Scientist: The target is a lipocalin/cytosolic fatty-acid binding domain-containing protein from Thioclava sp. SK-1, and the binder is a nanobody. Residues are numbered sequentially along each chain shown.
Target sequence: MRADDTSISSIVLFSPERFSGDWQVLESATQGCHGAPQHWRWDGTSRFTLSGVDCTGIKPTHLGGVAALTGPGARMMPDTGFGREPIWVLWVDQDYRIAVLGTPSGQFGQIIGRKGIEDRPDLRKAAREILEFNGYFPAAIGH
Starting binder sequence: QVQLQESGGGLVQPGGSLRLSCAASGTTLEDDLTGWYRQAPGKERELVASIDSDDSPVYAESVEGRFTISRDNVKNTLYLQMNSLKPEDTAMYYCRDYDTDSWGQGTQVTVSS

Predicted complex (target, then binder):
Amino acid sequence: MRADDTSISSIVLFSPERFSGDWQVLESATQGCHGAPQHWRWDGTSRFTLSGVDCTGIKPTHLGGVAALTGPGARMMPDTGFGREPIWVLWVDQDYRIAVLGTPSGQFGQIIGRKGIEDRPDLRKAAREILEFNGYFPAAIGH
Amino acid sequence: QVQLQESGGGLVQPGGSLRLSCAASGTTLEDDLTGWYRQAPGKERELVASIDSDDSPVYAESVEGRFTISRDNVKNTLYLQMNSLKPEDTAMYYCRDYDTDSWGQGTQVTVSS
Repeated sequence: MRADDTSISSIVLFSPERFSGDWQVLESATQGCHGAPQHWRWDGTSRFTLSGVDCTGIKPTHLGGVAALTGPGARMMPDTGFGREPIWVLWVDQDYRIAVLGTPSGQFGQIIGRKGIEDRPDLRKAAREILEFNGYFPAAIGH
Repeated sequence: QVQLQESGGGLVQPGGSLRLSCAASGTTLEDDLTGWYRQAPGKERELVASIDSDDSPVYAESVEGRFTISRDNVKNTLYLQMNSLKPEDTAMYYCRDYDTDSWGQGTQVTVSS
């Protein structure tokens, strides 16, 4: 959950090709989701195919379906997954190793990372700060 | 306390089969997202197969068509049937219950000629 009076924004420069691939959930309010896989497979034109574990509801479930890239920036619209909430990438590091996901509604926030992100606690700290900047409370990512 | 106990690993020749079991206590697997992971030497732990509370299975691409995940809700036990085994399937196999964030201790599968 996030503060009502704080605006949320997605990143302006986004590469779906670089975002494509294998991620793991690092921080989420959904219990038991540490390390859960989350896969975003870019089709080259307009959509990601989603798979793995959906860590955005009250319990973990299978993640499926597709998410359409709906405009400039990193704004995606799932047809099935993530409770069919619009998904915005609020931040991604320069090398696409860690990313912050949120929703314009503030329903959930999430930090996802690539293999090897354990060597970069500074990036994980930065990701938490991005969520706070966008008005998310620590509880929104299980803190 | 939730406990997950794997069994059924072993040494098998390429093309062979094994069936892994994960017996659970302290939770009801029927209600949970559960699955099998594996970790080969020098590699990260990876998801092999999972099964949702609606009995929908999902598989890693590398094992689809060869492995079958299933659950016996009476015995509270998760299974992984592994057919057409390959040397690259050699790994420690772990049972996971996501809802309780629980792992088993692992069972070794070795596929070698």

Colleague: Nothing here was measured in a laboratory: the structures and the binding effects are all computational predictions.

Scientist: The first variant pairs two replacements, D to S at position 31 and S to N at position 53. What do the old residues do?

Colleague: Binder D31, in the first binding loop (CDR1), makes a backbone hydrogen bond to target K59. Binder S53, in the second loop (CDR2), only grazes the same lysine. The pair is disfavored by the calculation, so the starting design remains the running best. The model is too unsure of the new pose to give contacts. One plausible cost is the loss of D31's negative charge near a positive lysine, but the two replacements can't be separated.

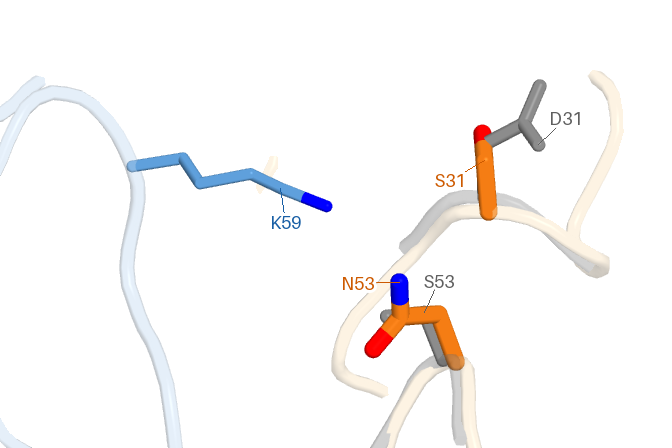
Close-up of D to S at position 31 and S to N at position 53, laid onto the earlier design's pose, with the old side chains gray, the new ones orange and target residue K59 blue. Dashes in these pictures mark polar contacts in a single prediction; the discussion ignores those that don't recur across predictions.

Scientist: Next is a single replacement, Y to L at position 98. What does the tyrosine touch?

Colleague: Y98 sits in the third loop (CDR3), and its side chain lies against A36, V53 and P60 of the target. With leucine there, predicted affinity decreases greatly, and the running best is unchanged. The new contacts can't be read with confidence. Leucine is greasy enough for this patch but has neither an aromatic ring nor a polar group, and that may be what is missed.

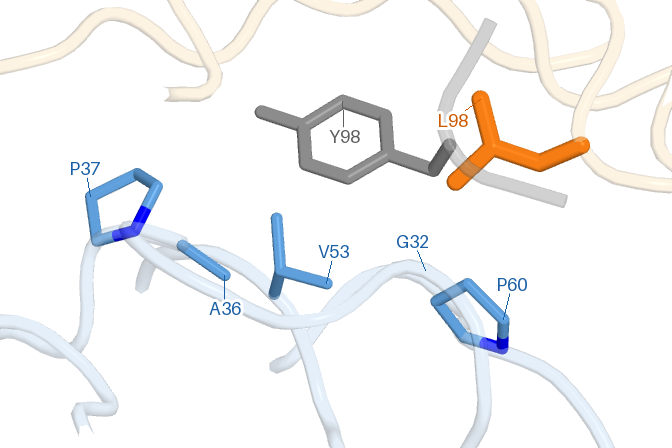
Close-up of Y to L at position 98, with target residues G32, A36, P37, V53 and P60.

Scientist: What about S to D at position 56 together with D to S at position 99?

Colleague: S56, in CDR2, makes a backbone hydrogen bond to target H62. D99, in CDR3, forms a salt bridge with target K59. This variant is predicted to bind more weakly, and the starting design stays in place. Its pose is unresolved. Serine carries no charge, so it can't replace the salt bridge, which is a likely part of the loss. The share due to position 56 is unknown.

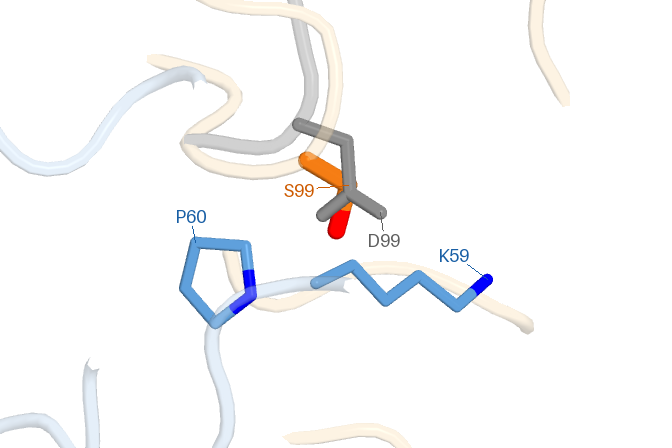
Close-up of D to S at position 99, with target residues K59 and P60.

Scientist: Position 56 comes up again, now S to Q, along with D to V at position 101.

Colleague: S56 has the same backbone bond to H62, while D101, near the end of CDR3, rests against target G32. The calculation gives a large predicted loss, so nothing is carried forward. No reliable contacts are available for the new side chains. Valine removes a negative charge at 101 and glutamine is bulkier than serine at 56; either could matter, and this variant doesn't say which.

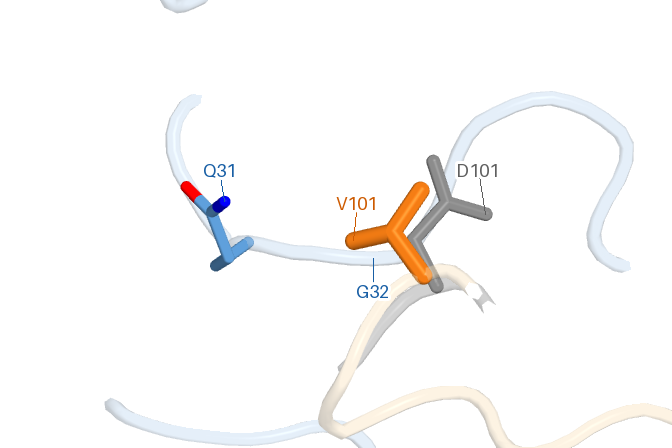
Close-up of D to V at position 101, with target residues Q31 and G32.

Scientist: Now P to T at position 57 with V to I at position 58, both at the end of CDR2.

Colleague: P57 makes only marginal contact with target H62, and V58 packs against that histidine more fully. Together the replacements are computed to be favorable, and this variant becomes the running best. I58 now reaches both G52 and H62 of the target, while T57 still does little. S56 adds a side-chain hydrogen bond to H62, and S50 keeps its hydrogen bond there but loses some packing. The larger isoleucine probably fills the space better, though the pair was tested as one.

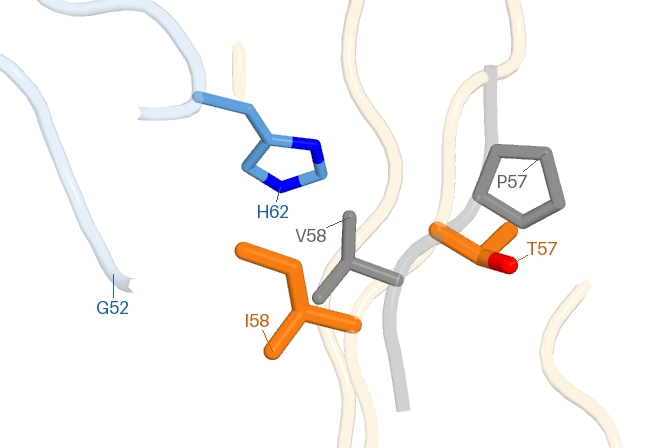
Close-up of V to I at position 58 and P to T at position 57, with target residues G52 and H62.

Scientist: On that new background, Y to H at position 98. The tyrosine still covers A36, V53 and P60?

Colleague: It does. Histidine there is predicted to bind more tightly, so it joins the running best. H98 keeps its contact with P60, gives up A36 and V53, and hydrogen-bonds to the backbone of target G32. Some neighboring contacts disappear, including the backbone bonds from D31 to K59 and from S56 to H62. A ring that is both aromatic and polar seems to suit this spot, where greasy and polar surface meet.

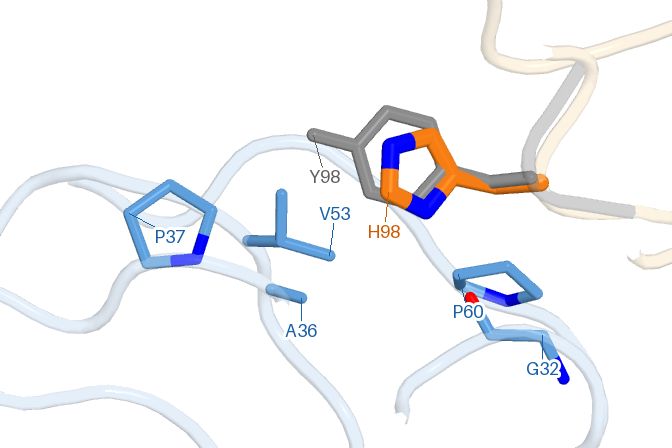
Close-up of Y to H at position 98, with target residues G32, A36, P37, V53 and P60.

Scientist: Then I to V at position 58, which puts the original residue back while T57 and H98 stay.

Colleague: I58 is the side chain lying against G52 and H62. Its replacement by valine brings a large predicted loss, and isoleucine stays. The pose is not settled enough to list contacts. Since this is a single replacement, it does isolate position 58: valine is just slightly smaller, so the fit against the target appears to be demanding.

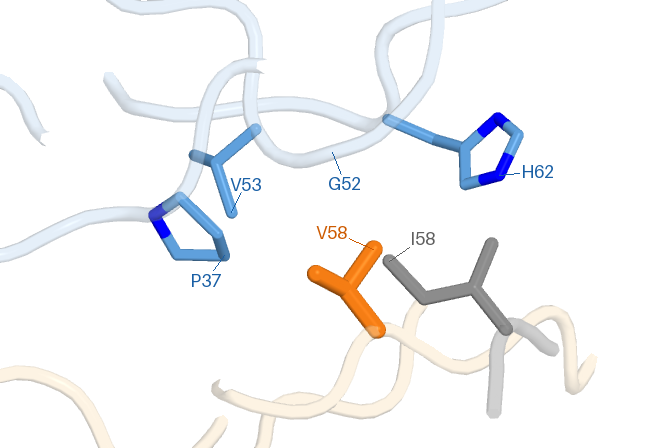
Close-up of I to V at position 58, with target residues P37, G52, V53 and H62.

Scientist: S to G at position 50 and R to N at position 96 come as a pair. What is at stake?

Colleague: S50, in CDR2, hydrogen-bonds to target H62. R96, in CDR3, uses its side chain to hydrogen-bond to the backbone of target G32 and H34. The variant is computed to be strongly unfavorable, and the running best stands. The model doesn't place the new residues reliably. Glycine has no side chain to bond with, and asparagine is much shorter than arginine, so either contact could be lost.

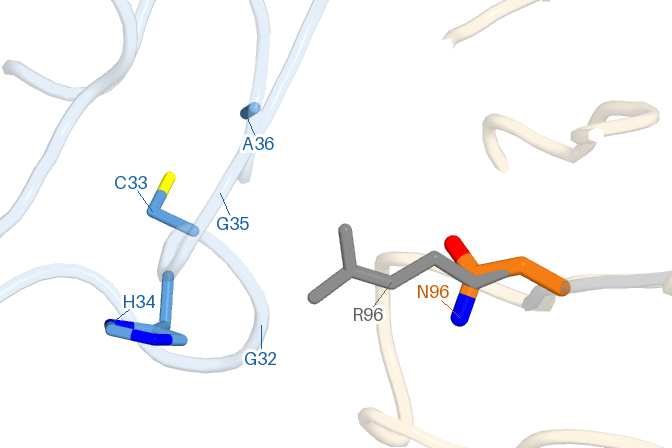
Close-up of R to N at position 96, laid onto the earlier design's pose, with target residues G32, C33, H34, G35 and A36.

Scientist: And S to H at position 56 with H to F at position 98?

Colleague: S56 gives a side-chain hydrogen bond to H62, and H98 has its bond to the G32 backbone plus packing on P60. Predicted affinity decreases greatly, so both old residues are kept. F98 covers A36, V53 and P60, much as tyrosine did, but the bond to G32 is gone. H56 makes only slight contact with H62. Phenylalanine has the ring without the polarity, which may explain part of the loss; the change at 56 may explain the rest.

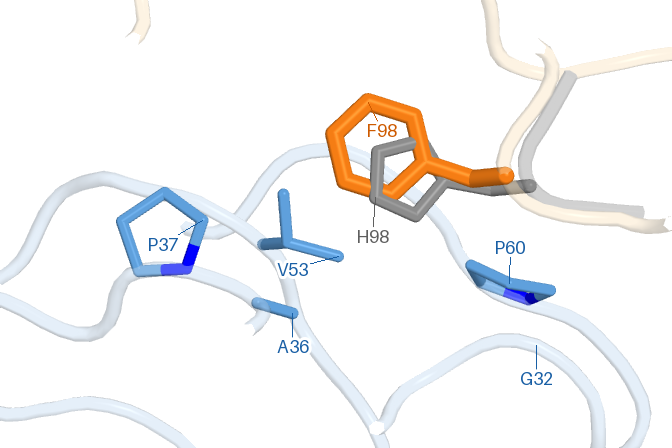
Close-up of H to F at position 98, with target residues G32, A36, P37, V53 and P60.

Scientist: Position 56 alone, then: S to L.

Colleague: The serine's hydrogen bond to H62 is what is exposed to change. Leucine is strongly disfavored by the calculation, and the serine remains. L56 bonds to H62 through its backbone only, since its side chain can't hydrogen-bond. D31 regains its backbone bond to K59, yet that doesn't offset the loss. A small polar residue seems to fit better beside this histidine than a bulky greasy one.

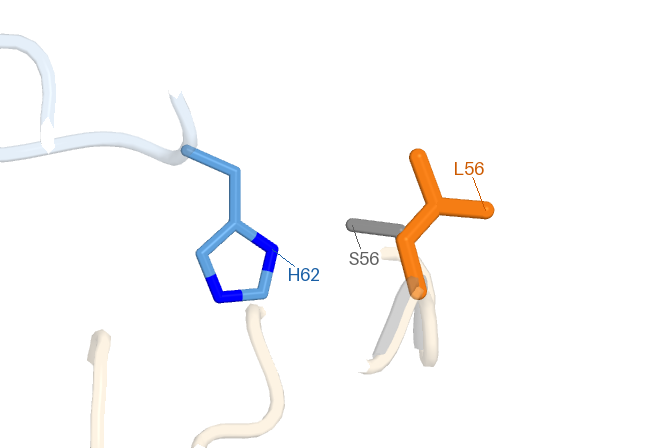
Close-up of S to L at position 56, with target residue H62.

Scientist: S to Q at position 50 and D to S at position 101?

Colleague: S50 is hydrogen-bonded to H62, and D101 lies against G32. The two replacements together are predicted to bind far more weakly, leaving the running best as it is. Their contacts are unresolved. Glutamine is polar like serine but longer, so size may be a problem at 50, while serine at 101 lacks the aspartate's charge. The variant can't apportion the blame.

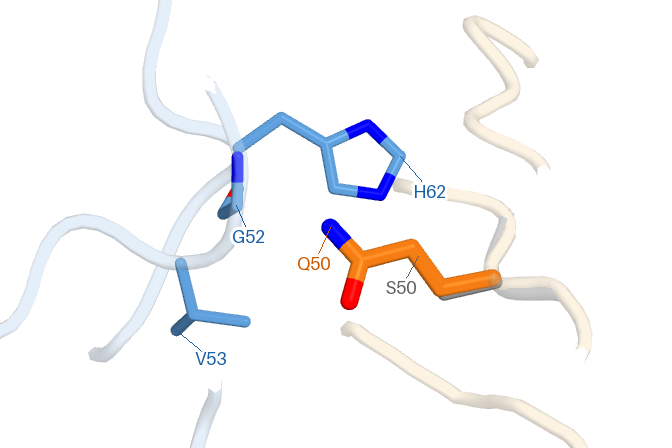
Close-up of S to Q at position 50, laid onto the earlier design's pose, with target residues G52, V53 and H62.

Scientist: Next, L to G at position 33 with D to Y at position 52.

Colleague: L33, in CDR1, is a broad greasy contact, touching V53, P60, T61 and H62 of the target. D52, in CDR2, packs on H62 and hydrogen-bonds to its backbone. The calculation shows a large predicted loss, and the design isn't carried forward. G33 has no lasting contact, Y52 rests on T61 alone, and the whole binder is posed differently. Removing the leucine side chain takes away greasy contact, but the altered pose blurs the role of each replacement.

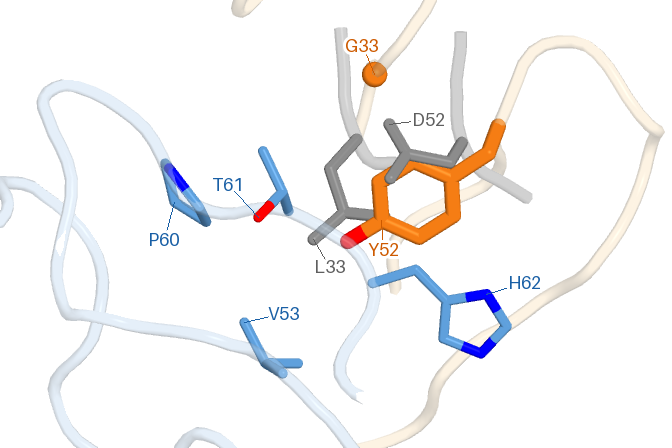
Close-up of D to Y at position 52 and L to G at position 33, with target residues V53, P60, T61 and H62.

Scientist: What of D to G at position 55 and D to Y at position 99?

Colleague: D55, in CDR2, has no steady contact with the target, whereas D99 holds its salt bridge with K59. This pair brings a predicted gain and becomes the running best. Y99 now packs against K59 in place of the salt bridge, D31 recovers its backbone bond to K59, and D52 also touches T61. A tyrosine ring can lie along a lysine's greasy stem, which may be worth more here than the charge pair. G55 still touches nothing steadily, so the contacts don't show whether it helps.

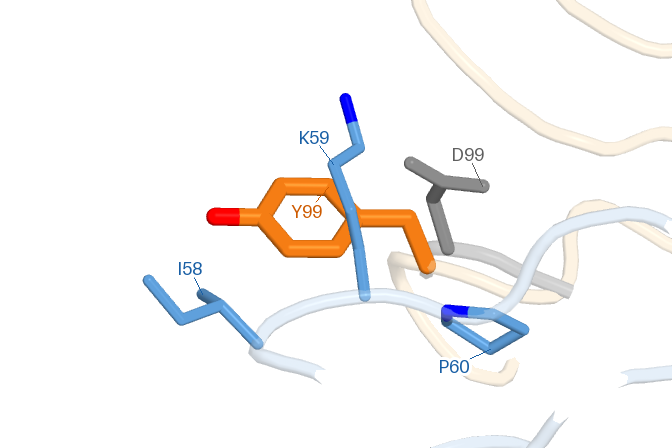
Close-up of D to Y at position 99, with target residues I58, K59 and P60.

Scientist: Now H to Y at position 98 and Y to D at position 99, the starting pair of residues on the newer background.

Colleague: That trades away H98's bond to the G32 backbone and Y99's packing on K59. The result is predicted to bind much more weakly, so H98 and Y99 stay. Y98 again covers A36, V53 and P60, and D99 again forms its salt bridge with K59. Those contacts look respectable, so the likeliest reading is that they are worth less than the ones they displace.

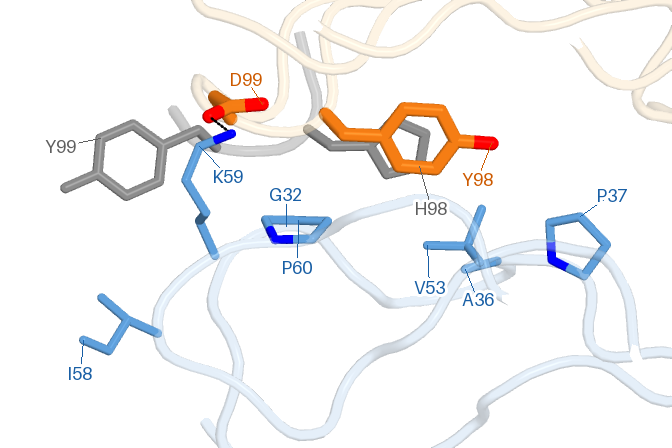
Close-up of H to Y at position 98 and Y to D at position 99, with target residues G32, A36, P37, V53, I58, K59 and P60.

Scientist: D to Y at position 52 returns, this time alone.

Colleague: D52 packs on T61 and H62 and hydrogen-bonds to the H62 backbone. Tyrosine is computed to be highly unfavorable even by itself, and the aspartate is retained. The new pose is uncertain. Tyrosine is far bulkier and uncharged, so it probably can't take over the aspartate's compact role.

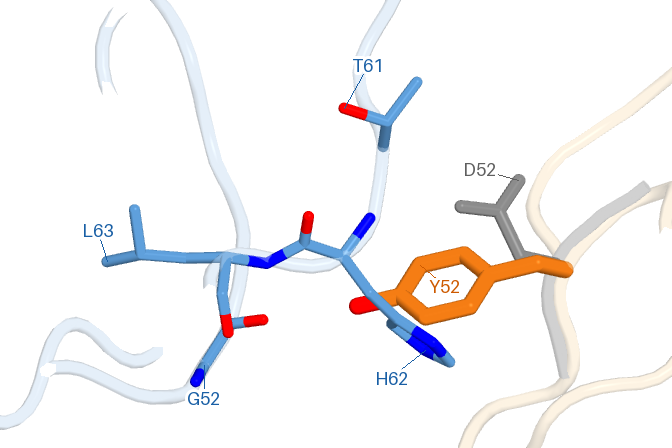
Close-up of D to Y at position 52, laid onto the earlier design's pose, with target residues G52, T61, H62 and L63.

Scientist: And D to N at position 101, also alone?

Colleague: D101 sits against G32. For so small a change the predicted loss is large, and the running best holds. N101 still touches G32, and Y99 even gains a backbone hydrogen bond to target Q31, so the contacts don't explain the result. Asparagine is nearly the same size but neutral, which suggests that the negative charge matters.

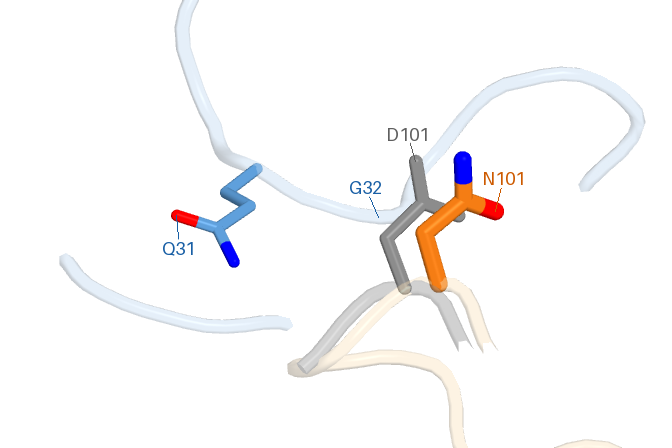
Close-up of D to N at position 101, with target residues Q31 and G32.

Scientist: D to K at position 32 with Y to G at position 99?

Colleague: D32, in CDR1, forms a salt bridge with K59, and Y99 packs on the same lysine. The variant is disfavored by the calculation and is not adopted. Neither K32 nor G99 keeps a steady contact. Lysine would set like charge near K59, and glycine has no side chain to pack, so both replacements plausibly contribute.

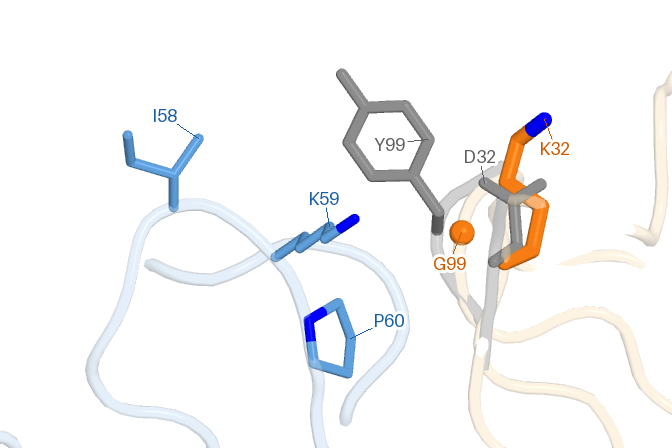
Close-up of Y to G at position 99 and D to K at position 32, with target residues I58, K59 and P60.

Scientist: Which design stands as the overall best?

Colleague: The one with T57, I58, H98, G55 and Y99. Its predicted affinity is far better than the starting design's, though its modelled interface is only moderately confident.
Final binder sequence: QVQLQESGGGLVQPGGSLRLSCAASGTTLEDDLTGWYRQAPGKERELVASIDSDGSTIYAESVEGRFTISRDNVKNTLYLQMNSLKPEDTAMYYCRDHYTDSWGQGTQVTVSS

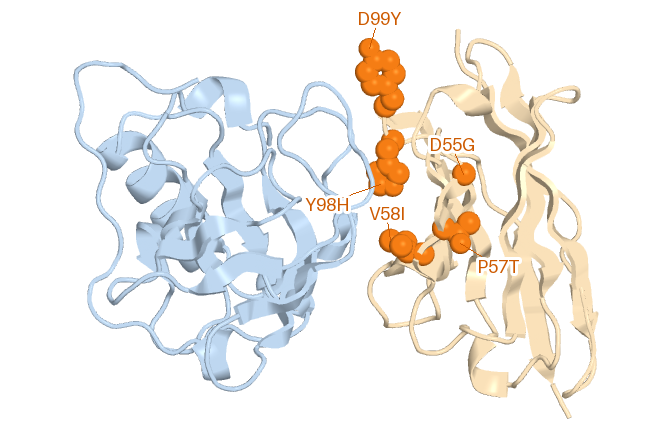
The whole final complex, with the target pale blue, the binder pale orange and the side chains that differ from the start shown as orange spheres.

Scientist: So what does this target want from a binder?

Colleague: Around target H62, the predictions favor a close-fitting CDR2: isoleucine at 58, the compact acid D52, and small polar serines at 50 and 56. The evidence is firmest for I58 over valine, D52 over tyrosine and S56 over leucine, each tested alone. S50 was only ever changed alongside another residue.

Around K59, they favor acidic D31 and D32 with a tyrosine at 99 to pack on the lysine, and they give reason to avoid positive charge there. All of that rests on paired replacements.

Near G32 and P60, position 98 wants a ring that is also polar: histidine is favored over tyrosine, and leucine does badly in tyrosine's place. D101 should keep its charge, as the asparagine variant suggests. R96 reaches the backbone of G32 and H34, and L33 supplies greasy contact with V53 and P60; both look worth keeping, though neither was tested alone. The framework acids E44 and E46 sit by target K115 and were never varied, so their value is still an open question.